# Side-chain replacements in an antibody against a UPF0250 protein

The target is KDI19_15805, a UPF0250 protein from Gammaproteobacteria, or possibly one domain of it. Its site combines helical surface, loops and strand residues.

Target sequence: MTTTPRIEFPCDYPVKVIAEAEEGLLHEVVSIAQRHDPTLVMTRVTERMSRNGAYNAITIQLWATGEGQLQRLFEELKECQAVRMVL

Starting antibody Fv: VH: QVQLVQSGSELKKPGASVKVSCKASGYPFTDYGINWVRQAPGQGLEWMGWILAYTGGATYAQGFTGRFVFSLDTSVSTAYLQISSLKAEDTAVYYCARLYFRSGGGGSDVPVMDVWGQGTTVTVSS VL: DIQMTQSPSTLSASVGDRVTITCRASQSIRSYLAWYQQKPGKAPKLLIYKASNLESGVPSRFSGSGSGTEFTLTISSLQPDDFATYYCQQTFTILWTFGQGTKLEIK

Numbering is sequential along each chain, and antibody residues are marked heavy or light. None of these antibodies has been made or assayed, so all structures and binding effects are predictions.

## Heavy T30N + Y54F

What do these replacements in CDR-H1 and CDR-H2 do to the starting design? They are predicted to destabilize the complex greatly. Heavy T30 only grazes target M42, whereas heavy Y54 rests against target H27, V30 and M42. The mutant has no reliable placement, so the lost hydroxyl cannot be singled out.

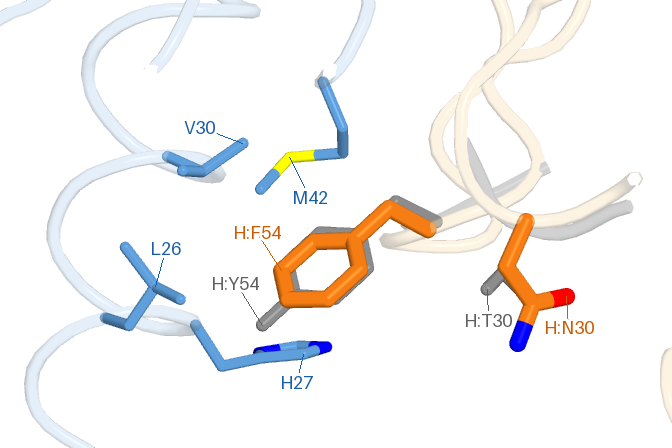
Heavy Y54F and T30N near target L26, H27, V30 and M42, with old side chains gray, new ones orange and target residues blue. Throughout, dashed lines are the polar contacts of just the one model drawn; the description keeps to bonds found in a majority of the models.

## Heavy F101P + S108T

How does this CDR-H3 pair fare? A large destabilization is predicted, with no dependable pose. In the starting design, heavy F101 covers target T39, V41 and R44, and heavy S108 hydrogen-bonds to the target D12 backbone. Proline removes the aromatic ring and may distort the loop.

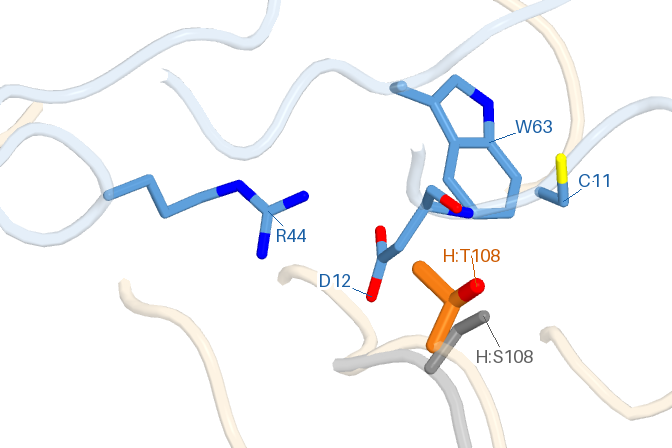
Heavy S108T, overlaid on the earlier pose, near target C11, D12, R44 and W63.

## Heavy S108T

And the threonine alone? It is predicted to stabilize the complex, giving the best design so far. Heavy position 108 gives up its hydrogen bond to target D12 and leans against target W63, whose ring plausibly suits the added methyl group. This points to proline as the previous mutant's problem.

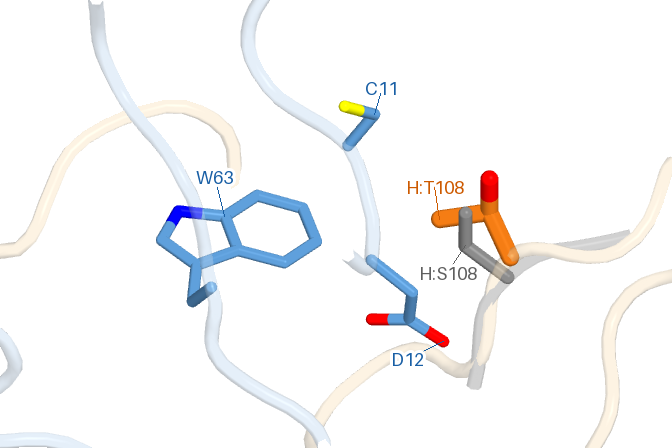
Heavy S108T near target C11, D12 and W63.

## Heavy Y54W + F101W and light F92V

What follows from enlarging two rings and removing another? The complex is predicted to be much less stable, and its arrangement becomes uncertain. In the best design so far, heavy Y54 meets target L26, H27, V30 and M42, heavy F101 meets target V41 and R44, and light F92 meets target P10. Crowding by tryptophan or lost coverage from valine could be responsible.

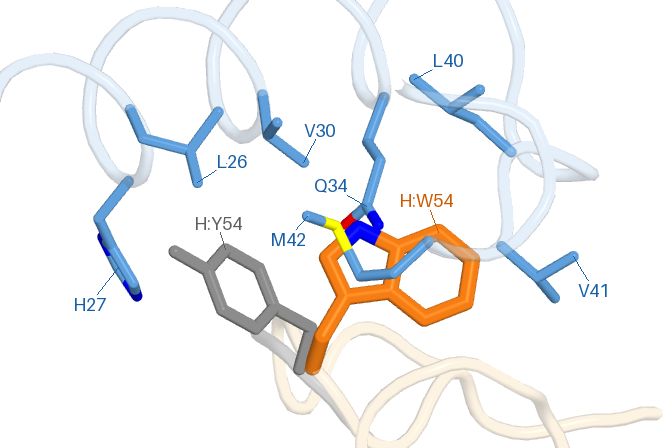
Heavy Y54W, overlaid on the earlier pose, near target L26, H27, V30, Q34 and L40 to M42.

## Heavy F101Y + G107R + D109H

How does CDR-H3 respond to these three? They are predicted to destabilize the complex severely, leaving no trustworthy pose. Histidine removes the negative charge that heavy D109 uses in a salt bridge with target R44. Heavy F101 also gains a hydroxyl, and heavy G107, which skims target D12, gains a bulky cation. Their effects cannot be separated.

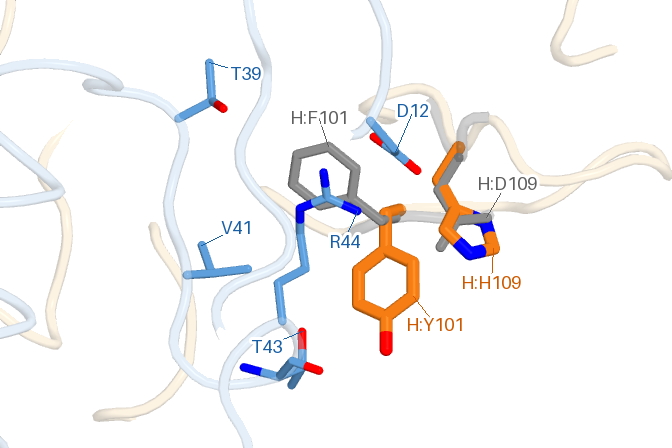
Heavy F101Y and D109H, overlaid on the earlier pose, near target D12, T39, V41, T43 and R44.

## Heavy D31F + Y100E + G107S

What happens when one ring is added and another removed, alongside a serine? The mutant is predicted to destabilize the complex. Heavy F31 keeps the backbone hydrogen bond to target M42 and reaches target T43, while heavy T108 gains target C11. However, heavy E100 hardly meets target T43, which the tyrosine covered, and that may outweigh the gains. Heavy S107 remains marginal.

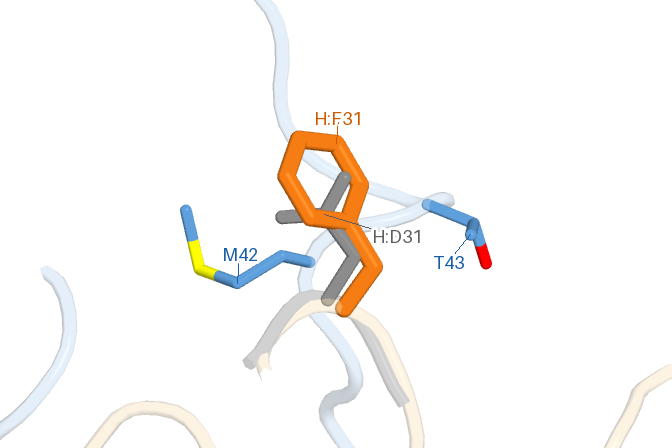
Heavy D31F near target M42 and T43.

## Heavy L52R + F101D and light R30Y

What does redistributing charge do? The prediction is a sharp destabilization, with no credible docking. Two hydrophobic side chains become charged: heavy L52, against target Q34, and heavy F101, against target V41 and R44. Tyrosine also cannot reproduce light R30's salt bridge with target E8. Any of these could contribute.

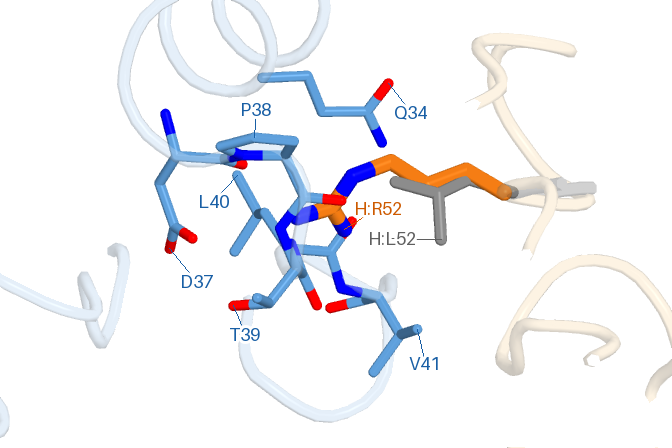
Heavy L52R, overlaid on the earlier pose, near target Q34 and D37 to V41.

## Heavy Y54H

How does histidine compare with tyrosine here? It is predicted to destabilize the complex greatly, and the mutant cannot be placed reliably. This single replacement shows that heavy Y54 matters. A smaller, more polar ring probably fits poorly against the largely nonpolar patch of target L26, H27, V30 and M42.

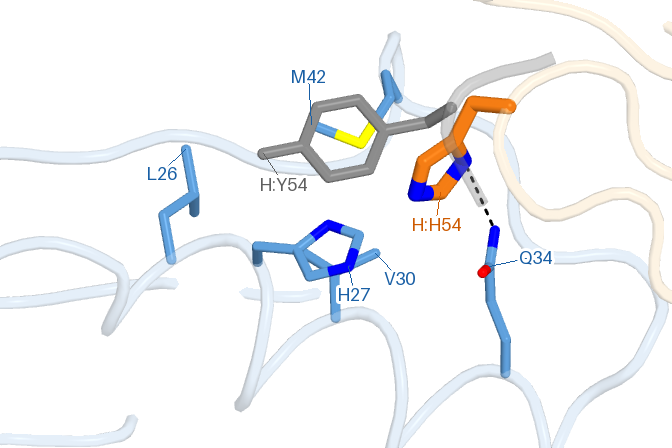
Heavy Y54H near target L26, H27, V30, Q34 and M42.

## Heavy D31N + F101R

What comes of removing an acid and adding a base? The pair is predicted to destabilize the complex. Heavy N31 keeps its contacts with target M42. Heavy R101 still lies against target V41 and R44, but brings two positive charges together, a possible cost. Light F92 gains a backbone hydrogen bond to target W63, while heavy D109 loses one to target D12 and heavy Y100 leaves target T43.

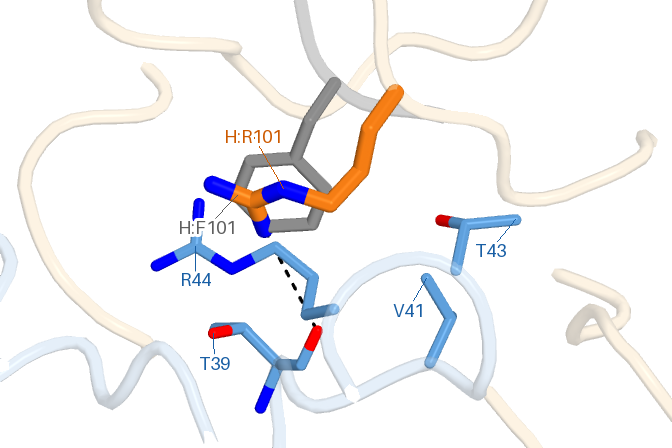
Heavy F101R near target T39, V41, T43 and R44.

## Heavy Y32S

What is the effect of serine at this CDR-H1 position? Predicted stability falls steeply, and no convincing pose remains. Heavy Y32 lies against target T43. Serine retains a hydroxyl but loses the ring, suggesting that aromatic bulk supports this contact or the loop's shape.

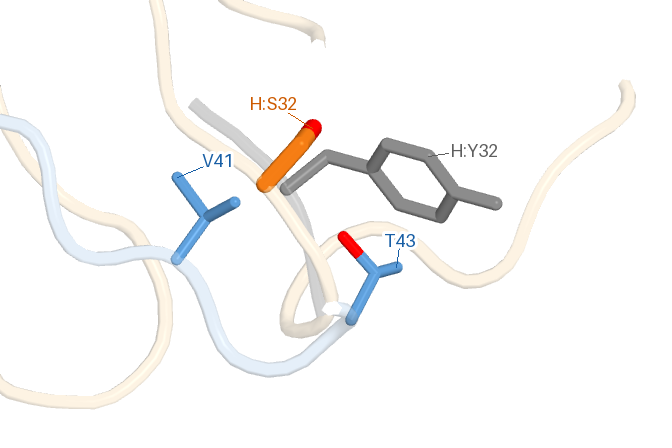
Heavy Y32S near target V41 and T43.

## Heavy L99F + F101R + T108N

How do these CDR-H3 replacements behave together? They are predicted to stabilize the complex greatly, and the mutant becomes the best design so far. Heavy F99 offers target V41 a broader hydrophobic face. Heavy R101 now hydrogen-bonds to target T39 and reaches target W63, although it stays near target R44. Heavy N108 touches target C11, D12 and W63 and restores the hydrogen bond to the D12 backbone. Heavy Y100 loses target T43.

No replacement earns sole credit, and the contrast with the earlier arginine mutant suggests that heavy R101 depends on its neighbors.

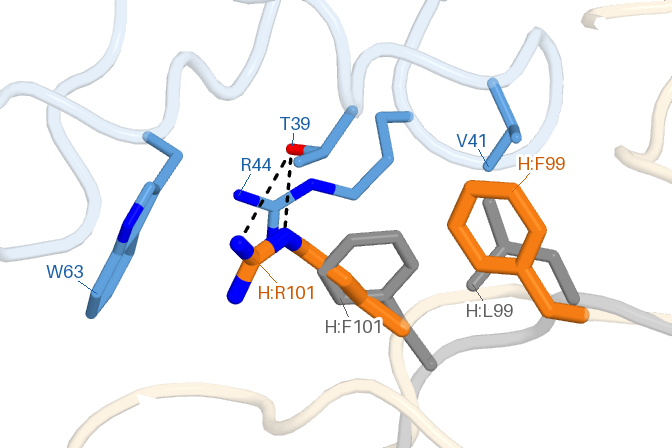
Heavy F101R and L99F near target T39, V41, R44 and W63.

## Heavy D109T and light I94L

What do these replacements in the two CDR3 loops do? The model predicts that they destabilize the complex. Threonine removes heavy D109's like-charge pairing with target D12 and adds a hydrogen bond there, but forfeits the salt bridge to target R44, plausibly the greater loss. Heavy N108 also loosens against target D12, while light L94 still meets target P38.

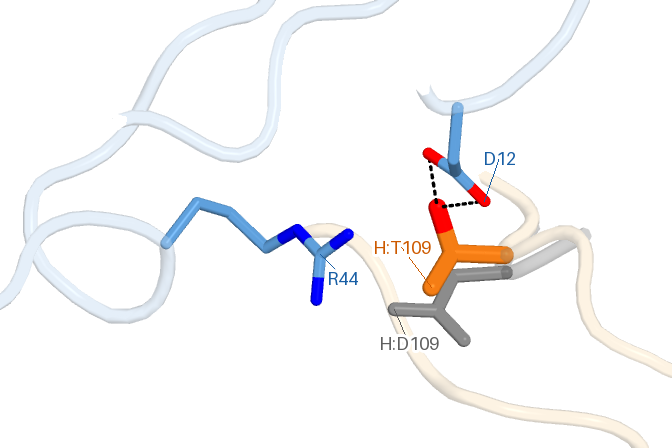
Heavy D109T near target D12 and R44.

## Heavy D31N

What does this amide do by itself? Predicted stability is essentially unchanged, and the best design so far stands. Heavy N31 keeps the contact and backbone hydrogen bond with target M42, though a backbone bond to target T43 disappears. The charge seems dispensable, which suggests that arginine drove the earlier loss with heavy D31N + F101R, albeit in a different background.

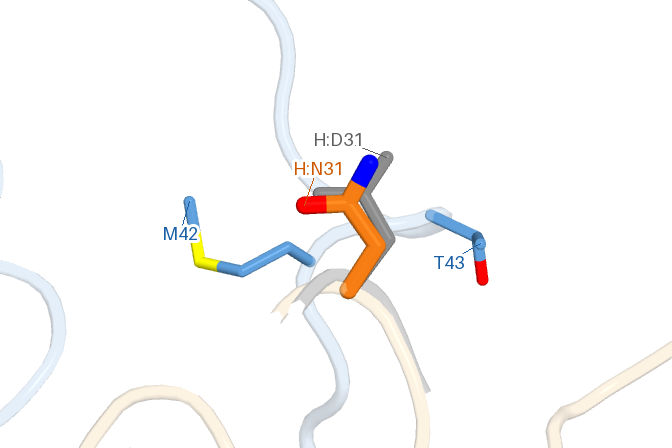
Heavy D31N near target M42 and T43.

## Heavy L52V + Y54N + D109S

How do three smaller side chains fare? Together they are predicted to destabilize the complex markedly. Heavy V52 shifts from target Q34 to V41. Heavy N54 hydrogen-bonds to target Q34 and keeps M42, but abandons L26, H27 and V30. Heavy S109 hydrogen-bonds to target D12 and R44 without a salt bridge, and heavy R101 loses its bond to target T39. The new hydrogen bonds apparently cannot repay these losses.

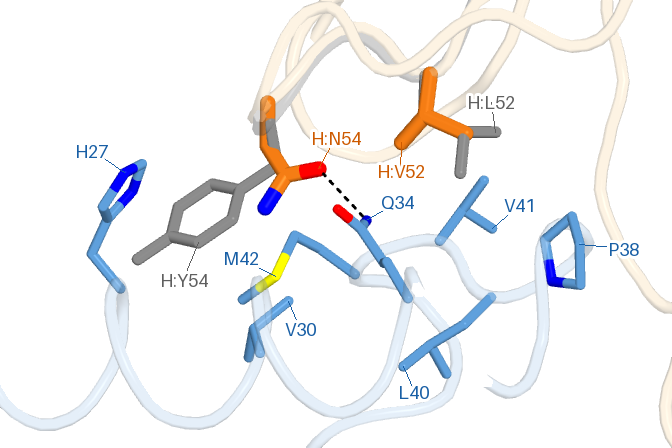
Heavy Y54N and L52V near target H27, V30, Q34, P38 and L40 to M42.

## Heavy Y32N

What about an amide in place of this tyrosine? It is predicted to destabilize the complex strongly. Heavy N32 only brushes target V41 and T43. Although heavy R101 gains target V41, it loses W63, while heavy D31 loosens against target M42 and heavy N108 leaves target C11. As with serine, the ring's absence seems to unsettle the wider interface.

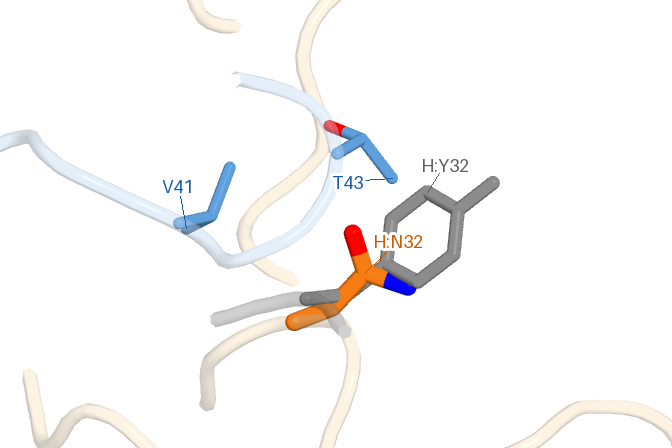
Heavy Y32N near target V41 and T43.

## Heavy P28T + G57M

What results from replacing a CDR-H1 proline and a CDR-H2 glycine? The pair is predicted to stabilize the complex and is carried forward. Neither original residue holds a lasting contact, nor does heavy T28. Heavy M57 lays its flexible, nonpolar side chain against target Q34 and P38. This is the visible gain, though an indirect contribution from threonine remains possible.

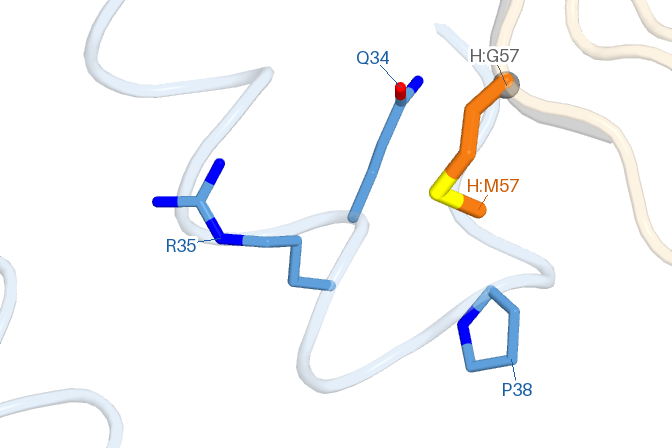
Heavy G57M near target Q34, R35 and P38.

## What this target wants from a binder

The best design overall carries heavy P28T + G57M + L99F + F101R + S108N and is predicted to form a much more stable complex than the start.

Final sequence: VH: QVQLVQSGSELKKPGASVKVSCKASGYTFTDYGINWVRQAPGQGLEWMGWILAYTGMATYAQGFTGRFVFSLDTSVSTAYLQISSLKAEDTAVYYCARFYRRSGGGGNDVPVMDVWGQGTTVTVSS VL: DIQMTQSPSTLSASVGDRVTITCRASQSIRSYLAWYQQKPGKAPKLLIYKASNLESGVPSRFSGSGSGTEFTLTISSLQPDDFATYYCQQTFTILWTFGQGTKLEIK

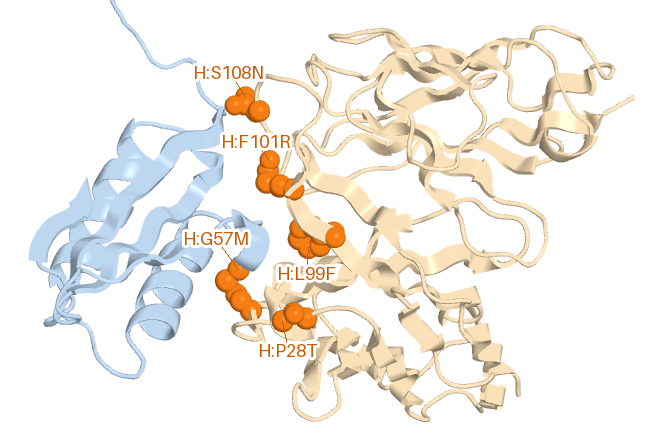
The final complex, with the target pale blue, the antibody pale orange and side chains that differ from the start as orange spheres.

The predictions favor tyrosine at heavy 54, over target L26, H27, V30 and M42, and at heavy 32, against target T43. They favor nonpolar coverage of target Q34 and P38 by heavy L52 and M57. In CDR-H3, they favor heavy F99 on target V41, heavy R101 bonding to target T39 and heavy N108 spanning target C11, D12 and W63, taken as a set. An acid at heavy 109 appears to suit target R44, though it is never varied alone. Heavy 31 binds through its backbone and accepts aspartate or asparagine. Heavy W50 and T55 supply hydrogen bonds to target P38 and Q34, and the light chain covers target P10, P38 and W63, but these contributions are not isolated.

The predictions argue against smaller polar residues at heavy 32 and 54, proline at heavy 101, arginine there without its accompanying replacements, and trading the salt bridge or broad packing for extra hydrogen bonds.